Designing a minibinder for a regulator of ribonuclease activity B domain

A tryptophan marks this binding site, lying in a target strand whose backbone is available to pair with a strand of the binder. Acidic residues surround it, and a neighbouring helix offers a partly nonpolar surface. The target is a regulator of ribonuclease activity B domain-containing protein from Sphaerotilaceae. All structures and outcomes described here are computed predictions, and none has been measured.

Target sequence: MPTPPELLDRLANNDDPDAKVLAQMVELGADLSLPHVPEFAFDAADEAAAMSIAHALAELDFDVRIFGPEVDAPTWQVVAARRMIPDLDALMALSAQFEALAQTHGVVYDGWGAEIVD

Starting minibinder, 74 residues: MPEKTFVSGRRDGVLLIVKSEDPAVAQKAVRDFFARYRELEAEGLAIEEAEEEELRELLSNMPDVKAQDIYFYQ

The two are predicted to dock like this:
């Protein structure tokens, strides 16, 4: 429960999408001073694009998983995970990096989520 | 059988909360939800009350998911 006070102040009334996820995590009991494992999700229209972004994410030392299309789910999903302190500045920097990386590889960066750690 | 909570947010203003005793169940629920969400967007539809109800129904029908919430903001 003891999320740093400076971080709580920065989450208040913050419209940044990463701040909104962090604020909800805190509301549900997360201790943001502890390591979490954020999962950053990308959506790709075909296998080649999925493999392309997955390779790039692996080169950045993320743990990467690829999920192919299923019945009623025709797109590819690529998920990159990293154990880290979920610091707002770090997550905003990763989000900006991933939006640019996704554009380079012709995919969409969807956002991220994490299991609450408390 | 501790219940785990997974929070996931999309860049365009959707936040999903899933609870399950199995983290893999929660992770799959998140993937399935956003796969359907993206499918609705690809059809050119604004996500309005009917589409929100469809997404909530999808979550309510997922096996072994104990609780879920969806917040649409902005």
């Amino acid at each position: 429960m003891p999320t740093p006070p400076e971080l709580l102040d920065r989450l208040a009334n913050n419209d940044d999408p990463d701040a909104k996820v962090l604020a909800q995590m805190v509301e549900l009991g997360a201790d943001l001073s502890l390591p979490h494992v954020p999962e950053f999700a990308f959506d790709a229209a075909d296998e080649a694009a999925a493999m392309s972004i997955a390779h790039a994410l692996a080169e950045l030392d993320f743990d990467v998983r690829i999920f192919g299309p299923e019945v009623d789910a025709p797109t590819w999903q690529v998920v990159a995970a990293r154990r880290m302190i979920p610091d707002l500045d770090a997550l905003m920097a990763l989000s900006a990096q991933f939006e640019a990386l996704a554009q380079t590889h012709g995919v969409v960066y969807d956002g991220w989520g994490a299991e609450i750690v408390d | 059988m501790p219940e785990k909570t997974f929070v996931s947010g999309r860049r365009d203003g959707v936040l999903l909360i899933v609870k399950s005793e199995d983290p893999a169940v929660a992770q799959k629920a998140v993937r399935d939800f956003f796969a359907r969400y993206r499918e609705l967007e690809a059809e050119g539809l604004a996500i309005e009350e009917a589409e929100e109800e469809e997404l909530r129904e999808l979550l309510s029908n997922m096996p072994d998911v104990k609780a879920q919430d969806i917040y649409f903001y902005q």

In the starting model, Thr5, Val7 and Gly9 of the binder's first strand form backbone hydrogen bonds with target Ile116, Ala114 and Trp112. The binder's second strand rests against target Gln24 and Leu28, while its first helix faces a largely acidic surface. Each mutant is compared with the parent sequence, the best design so far, and only an advantageous mutant replaces it.

The mutant F6H+V7T+R11L is predicted to be severely damaging. In the parent sequence, Phe6 lies over the target strand, Val7 touches target Gln24, Met25 and Ile116, and loop residue Arg11 forms salt bridges with target Asp18 and Glu99. The mutant cannot be placed reliably on the target. Making the strand more polar while removing the loop's charge could explain this, but no single substitution can be blamed.

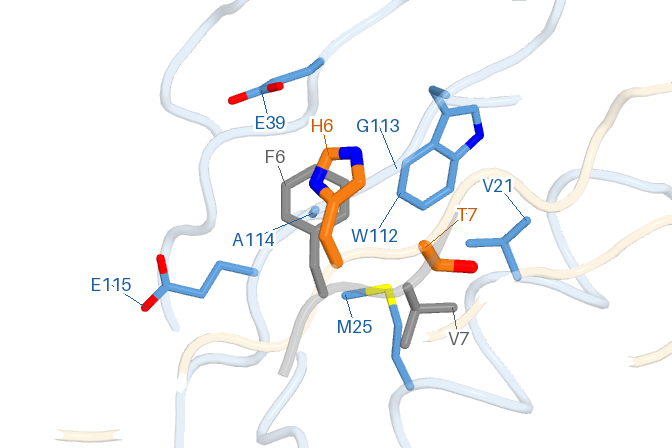
V7T and F6H laid onto the parent's pose near target Met25, Ala114 and Glu115, with old side chains gray, new ones orange and target residues blue. Here and below, any dashes link polar atoms that lie close in one sampled model; the discussion ignores those that don't recur across predictions.

V7I is predicted to be tolerated, with no real change. The longer side chain keeps the backbone bond to target Ala114 and trades contact with Ile116 for Val21 and Leu28 on the target helix. There appears to be room for an extra carbon but no reward, so Val7 stays.

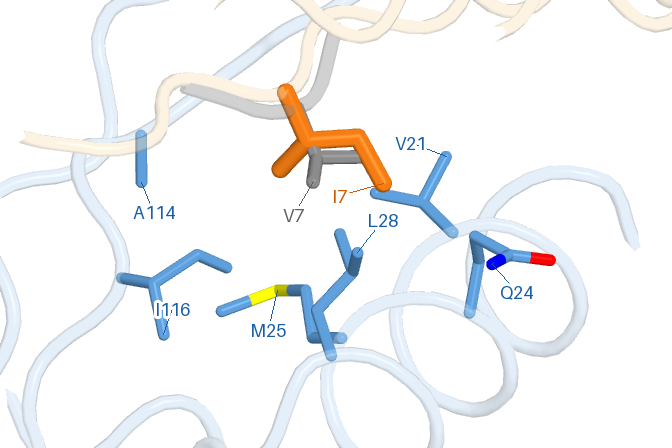
V7I among target Val21, Gln24, Met25, Leu28 and Ile116.

E41R, in the first helix, is predicted to be advantageous. Neither residue makes a lasting contact with the target, although elsewhere binder Arg11 now touches target Asp110 and binder Leu15 reaches target Val21. The charge reversal may suit an acidic partner at a distance, but no direct contact explains the gain. Arg41 is carried forward.

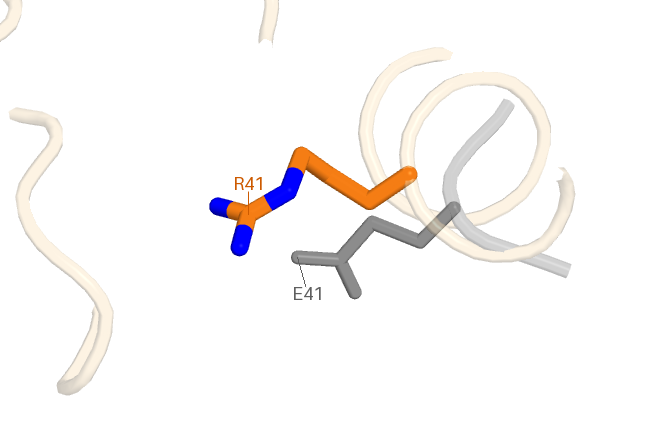
E41R, with no target residue near enough to draw.

In the same helix, R38K is predicted to be neutral. Arginine forms salt bridges with target Asp43 and Asp110; lysine keeps the second and still leans on Asp43, while binder Phe6 loses some packing. Either cation seems adequate here, and the parent sequence keeps Arg38.

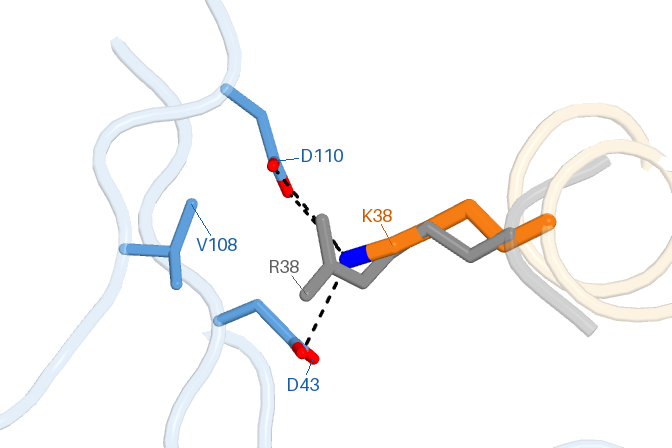
R38K beside target Asp43, Val108 and Asp110.

R10N+E54A is predicted to be strongly advantageous. In the first strand, Asn10 rests against target Asp110 as arginine does in the parent sequence, and position 54, in the second helix, has no stable target contact. Elsewhere, binder Arg31 gains a backbone hydrogen bond to target Gln77 and binder Ile70 meets target Gln24, while Phe6 packs less. These shifts do not readily explain so large an effect, and both substitutions are adopted with the credit undivided.

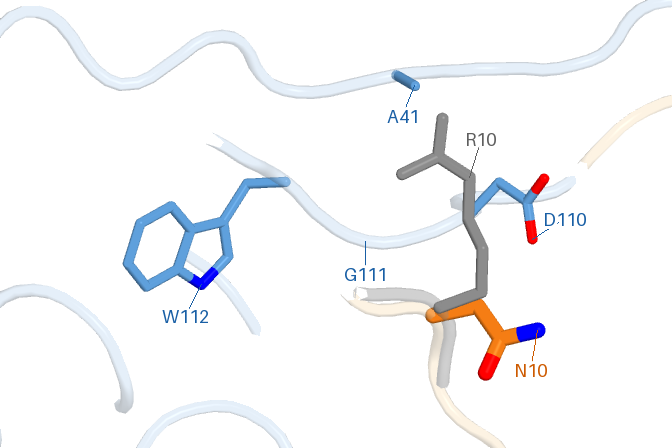
R10N near target Asp110, Gly111 and Trp112.

For Q27R, in the first helix, the prediction is no appreciable change. A hydrogen bond to target Glu39 becomes a salt bridge. Ion pairs at a protein surface compete with water, which may be why the added charge earns nothing. Gln27 remains.

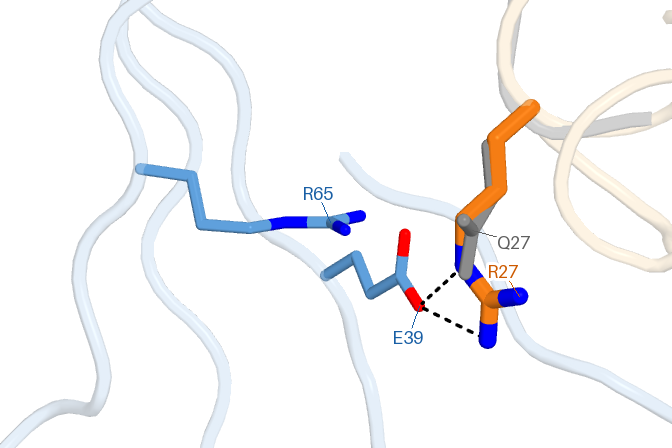
Q27R with target Glu39 and Arg65.

E39Y+E51R+F72A is predicted to be advantageous. In the first helix, Tyr39 packs against target Pro74, which the glutamate only grazes; aromatic rings often sit well on proline. Position 51, in the second helix, stays out of contact. In the terminal loop, Ala72 settles on target Lys20, and its neighbour Tyr73 packs against target Lys20 and Asp15, hydrogen bonding to the latter's backbone. Removing the bulky phenylalanine may let the loop approach, though the effects cannot be separated. All three substitutions enter the parent sequence.

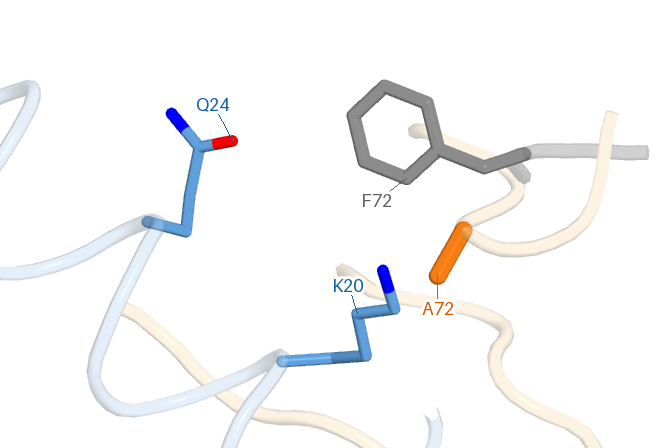
F72A next to target Lys20 and Gln24.

The second-strand substitution L15Q is predicted to be tolerated. Glutamine keeps leucine's packing on target Gln24 and adds hydrogen bonds to that residue and the backbone of target Lys20, while binder Ile70 loses its contact. The new bonds may only repay the cost of stripping water from the amide. Leu15 is retained.

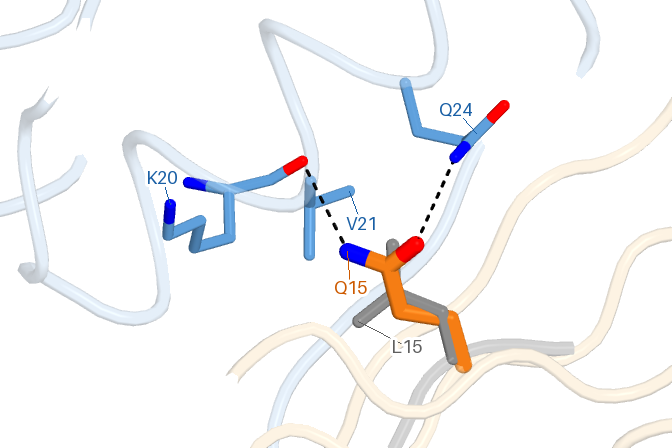
L15Q against target Lys20, Val21 and Gln24.

V7I+N10S+D69N leaves the prediction essentially unchanged. Ile7 again exchanges target Ile116 for Leu28, Ser10 only brushes target Asp110, and position 69, in the third strand, has no steady partner before or after. Close packing by Asn10 therefore seems dispensable, but the parent sequence stands.

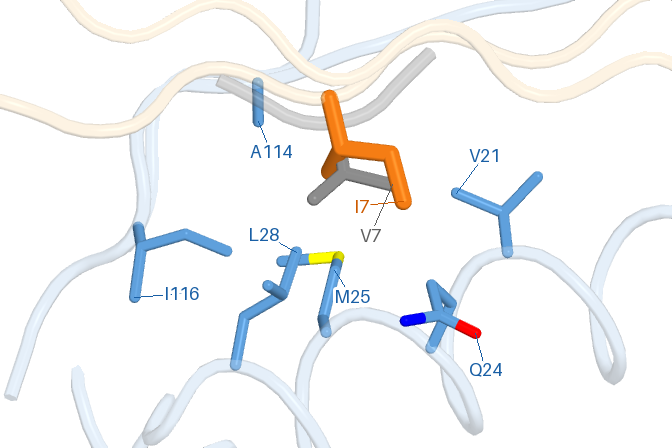
V7I with target Gln24, Met25, Leu28 and Ile116.

R11K is predicted to be tolerated. Lysine holds the salt bridge to target Glu99 but gives up the one to Asp18, along with packing on target Pro17 and Tyr109. Binder Asn10 and Arg38 also lose their interactions with target Asp110. A positive charge reaching Glu99 may be enough in this loop, although Arg11 is kept.

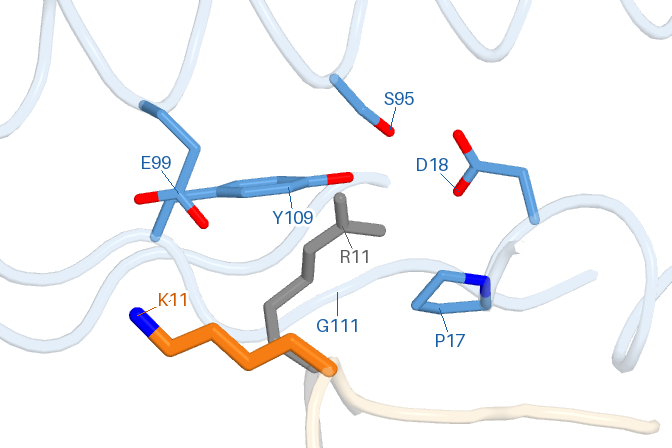
R11K among target Pro17, Asp18, Glu99 and Tyr109.

A neutral result is predicted for F6M+V7I. Phe6 lies against target Glu115, whereas methionine merely skims the surface, and Ile7 makes its familiar shift toward target Leu28. An aromatic ring at position 6 appears unnecessary. Neither substitution is adopted.

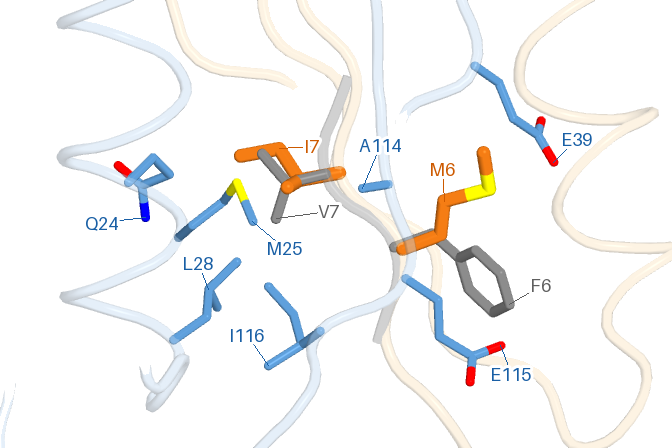
V7I and F6M near target Met25, Leu28, Glu39 and Glu115.

I17M+Y73N is predicted to be damaging. Ile17, in the second strand, packs against target Gln24 and Leu28, but methionine hardly reaches Leu28. The short Asn73 loses tyrosine's hold on target Asp15 and most of its contact with Lys20, which binder Ala72 also releases. Either loss could be responsible, and extra packing by binder Leu15 does not compensate.

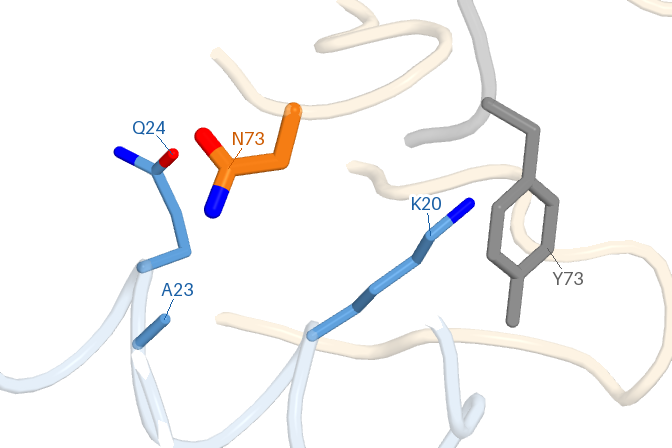
Y73N near target Lys20, Ala23 and Gln24, with the old binder laid onto the new pose.

P23E+R38K, both in the first helix, is predicted to be tolerated without benefit. Glu23 replaces a proline that has no stable contact and brings negative charge near target Glu39 and Glu115. Lys38 keeps the salt bridge to target Asp110 and adds packing there and on Val108. Any repulsion seems mild or offset.

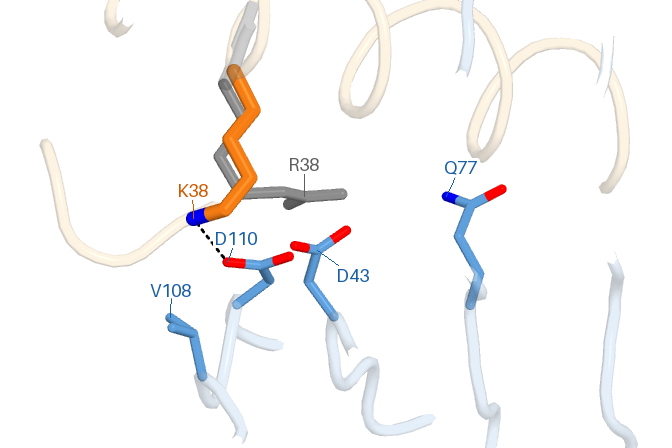
R38K with target Asp43, Gln77, Val108 and Asp110.

Also in the first helix, R31E+A35G is predicted to make little difference. Arg31 lies on target Phe67 and has a backbone hydrogen bond to Gln77, whereas Glu31 simply rests on Gln77. Gly35 drops alanine's faint contacts with target Ala73 and Gln77. This stretch probably contributes little, and it is left as it is.

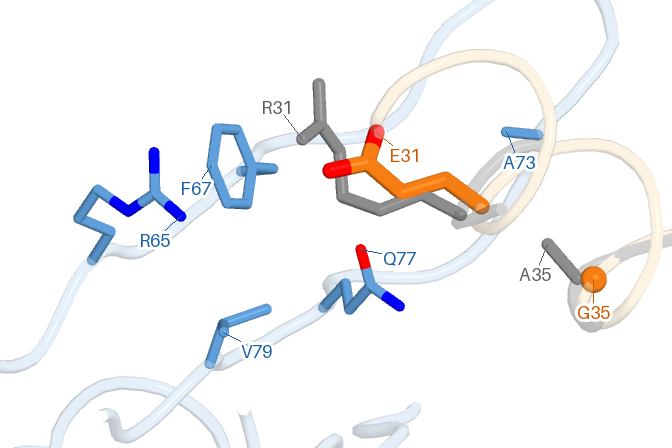
R31E and A35G facing target Phe67, Ala73 and Gln77.

F6V+I70M is predicted to be tolerated. Val6 preserves the contact with target Glu115, and Met70, in the third strand, preserves that with target Gln24. Both positions seem to accept nonpolar side chains of different shapes, with no gain over the parent sequence.

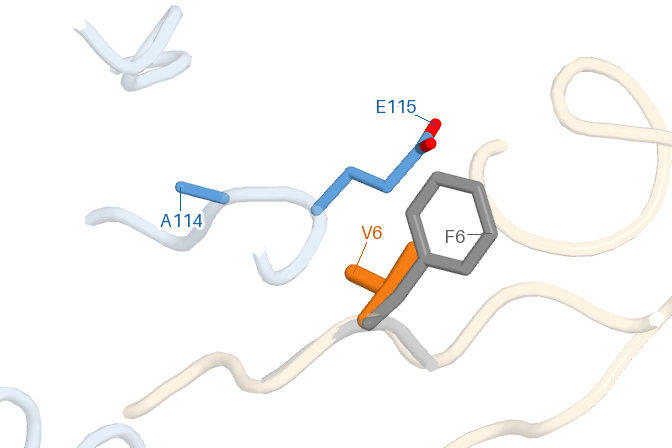
F6V beside target Ala114 and Glu115.

The prediction for T5S+I17F is that it is damaging. Ser5 keeps threonine's backbone bond and packing with target Ile116, but Phe17 loses target Gln24 and touches only Leu28. Binder Val7 also parts from target Ile116, and binder Tyr73 from target Asp15. A ring too bulky for position 17 may displace the sheet, though a contribution from Ser5 cannot be excluded.

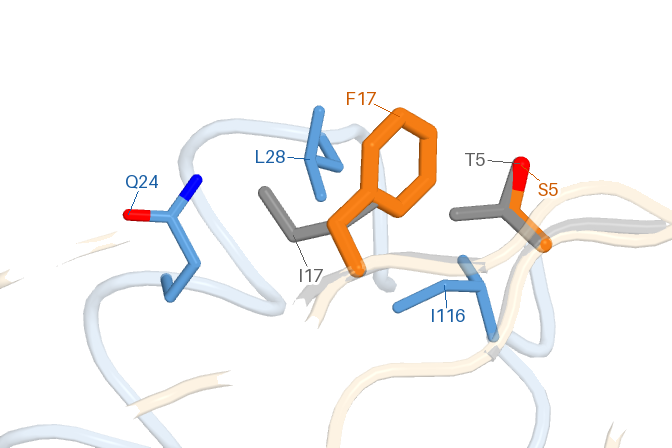
T5S and I17F near target Gln24, Leu28 and Ile116.

In the first strand, T5D+S8H is predicted to be neutral. Asp5 maintains the backbone bond to target Ile116 and also touches Leu28. His8 packs on target Trp112 and Gly113, which serine scarcely meets, and hydrogen bonds to the target backbone at Asp110 and Gly113. Additional contacts need not make a better design, and the parent sequence is unchanged.

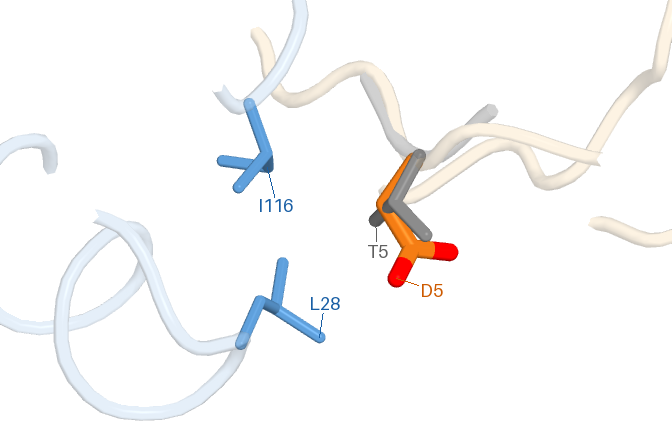
T5D with target Leu28 and Ile116.

V7N+I17V+K28L is predicted to be damaging. Asn7 keeps the strand pairing and bonds to the backbone of target Val21, but puts a polar amide against target Met25 and Leu28. The shorter Val17 loses target Gln24, and in the first helix the binder's new Leu28 cannot form lysine's salt bridge with target Glu70. Each is a plausible cost, and none is tested alone.

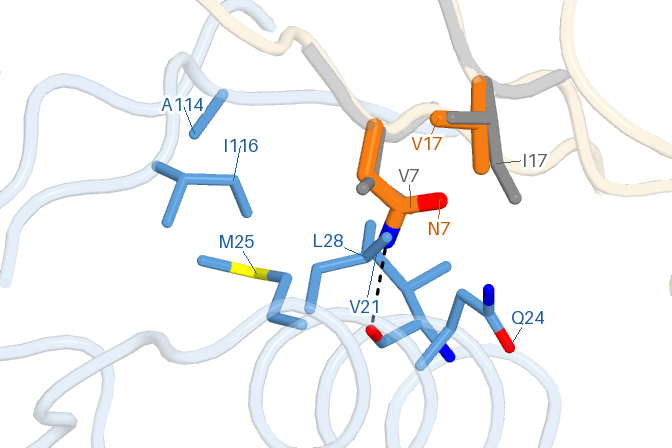
V7N and I17V among target Val21, Gln24, Met25 and Leu28.

The best design overall carries R10N+E39Y+E41R+E51R+E54A+F72A. It is predicted to be far better than the starting minibinder, and its interface is modelled with confidence.

Final sequence: MPEKTFVSGNRDGVLLIVKSEDPAVAQKAVRDFFARYRYLRAEGLAIEEAREEALRELLSNMPDVKAQDIYAYQ

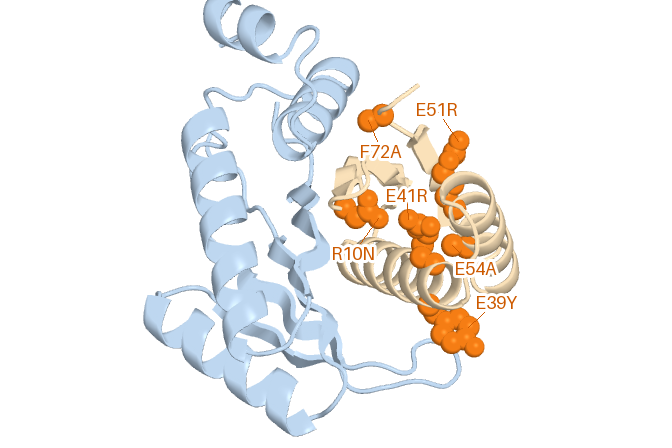
The whole final complex, with the target pale blue, the binder pale orange and side chains that differ from the start as orange spheres.

The predictions favor a binder that pairs its first strand, through positions 5, 7 and 9, with the backbone of target Ile116, Ala114 and Trp112. Against the target helix bearing Gln24, Met25 and Leu28, they favor valine or isoleucine at binder position 7 and isoleucine at 17. Arginine or lysine serves at position 11, facing target Glu99, and at 38, facing target Asp43 and Asp110. Binder positions 6, 15, 27, 31 and 70 are more permissive.

Around this core, the favored designs have a small neutral polar residue at position 10, tyrosine at 39 against target Pro74, and alanine at 72 with tyrosine at 73 against target Lys20 and Asp15, although these preferences come from combined substitutions. Every advantageous mutant also removes at least one binder glutamate, which suggests limiting negative charge even away from the interface. The changes to avoid, each seen only alongside others, are a polar residue at 7, a differently shaped side chain at 17, loss of the positive charge at 11 or 28, and loss of the tyrosine at 73.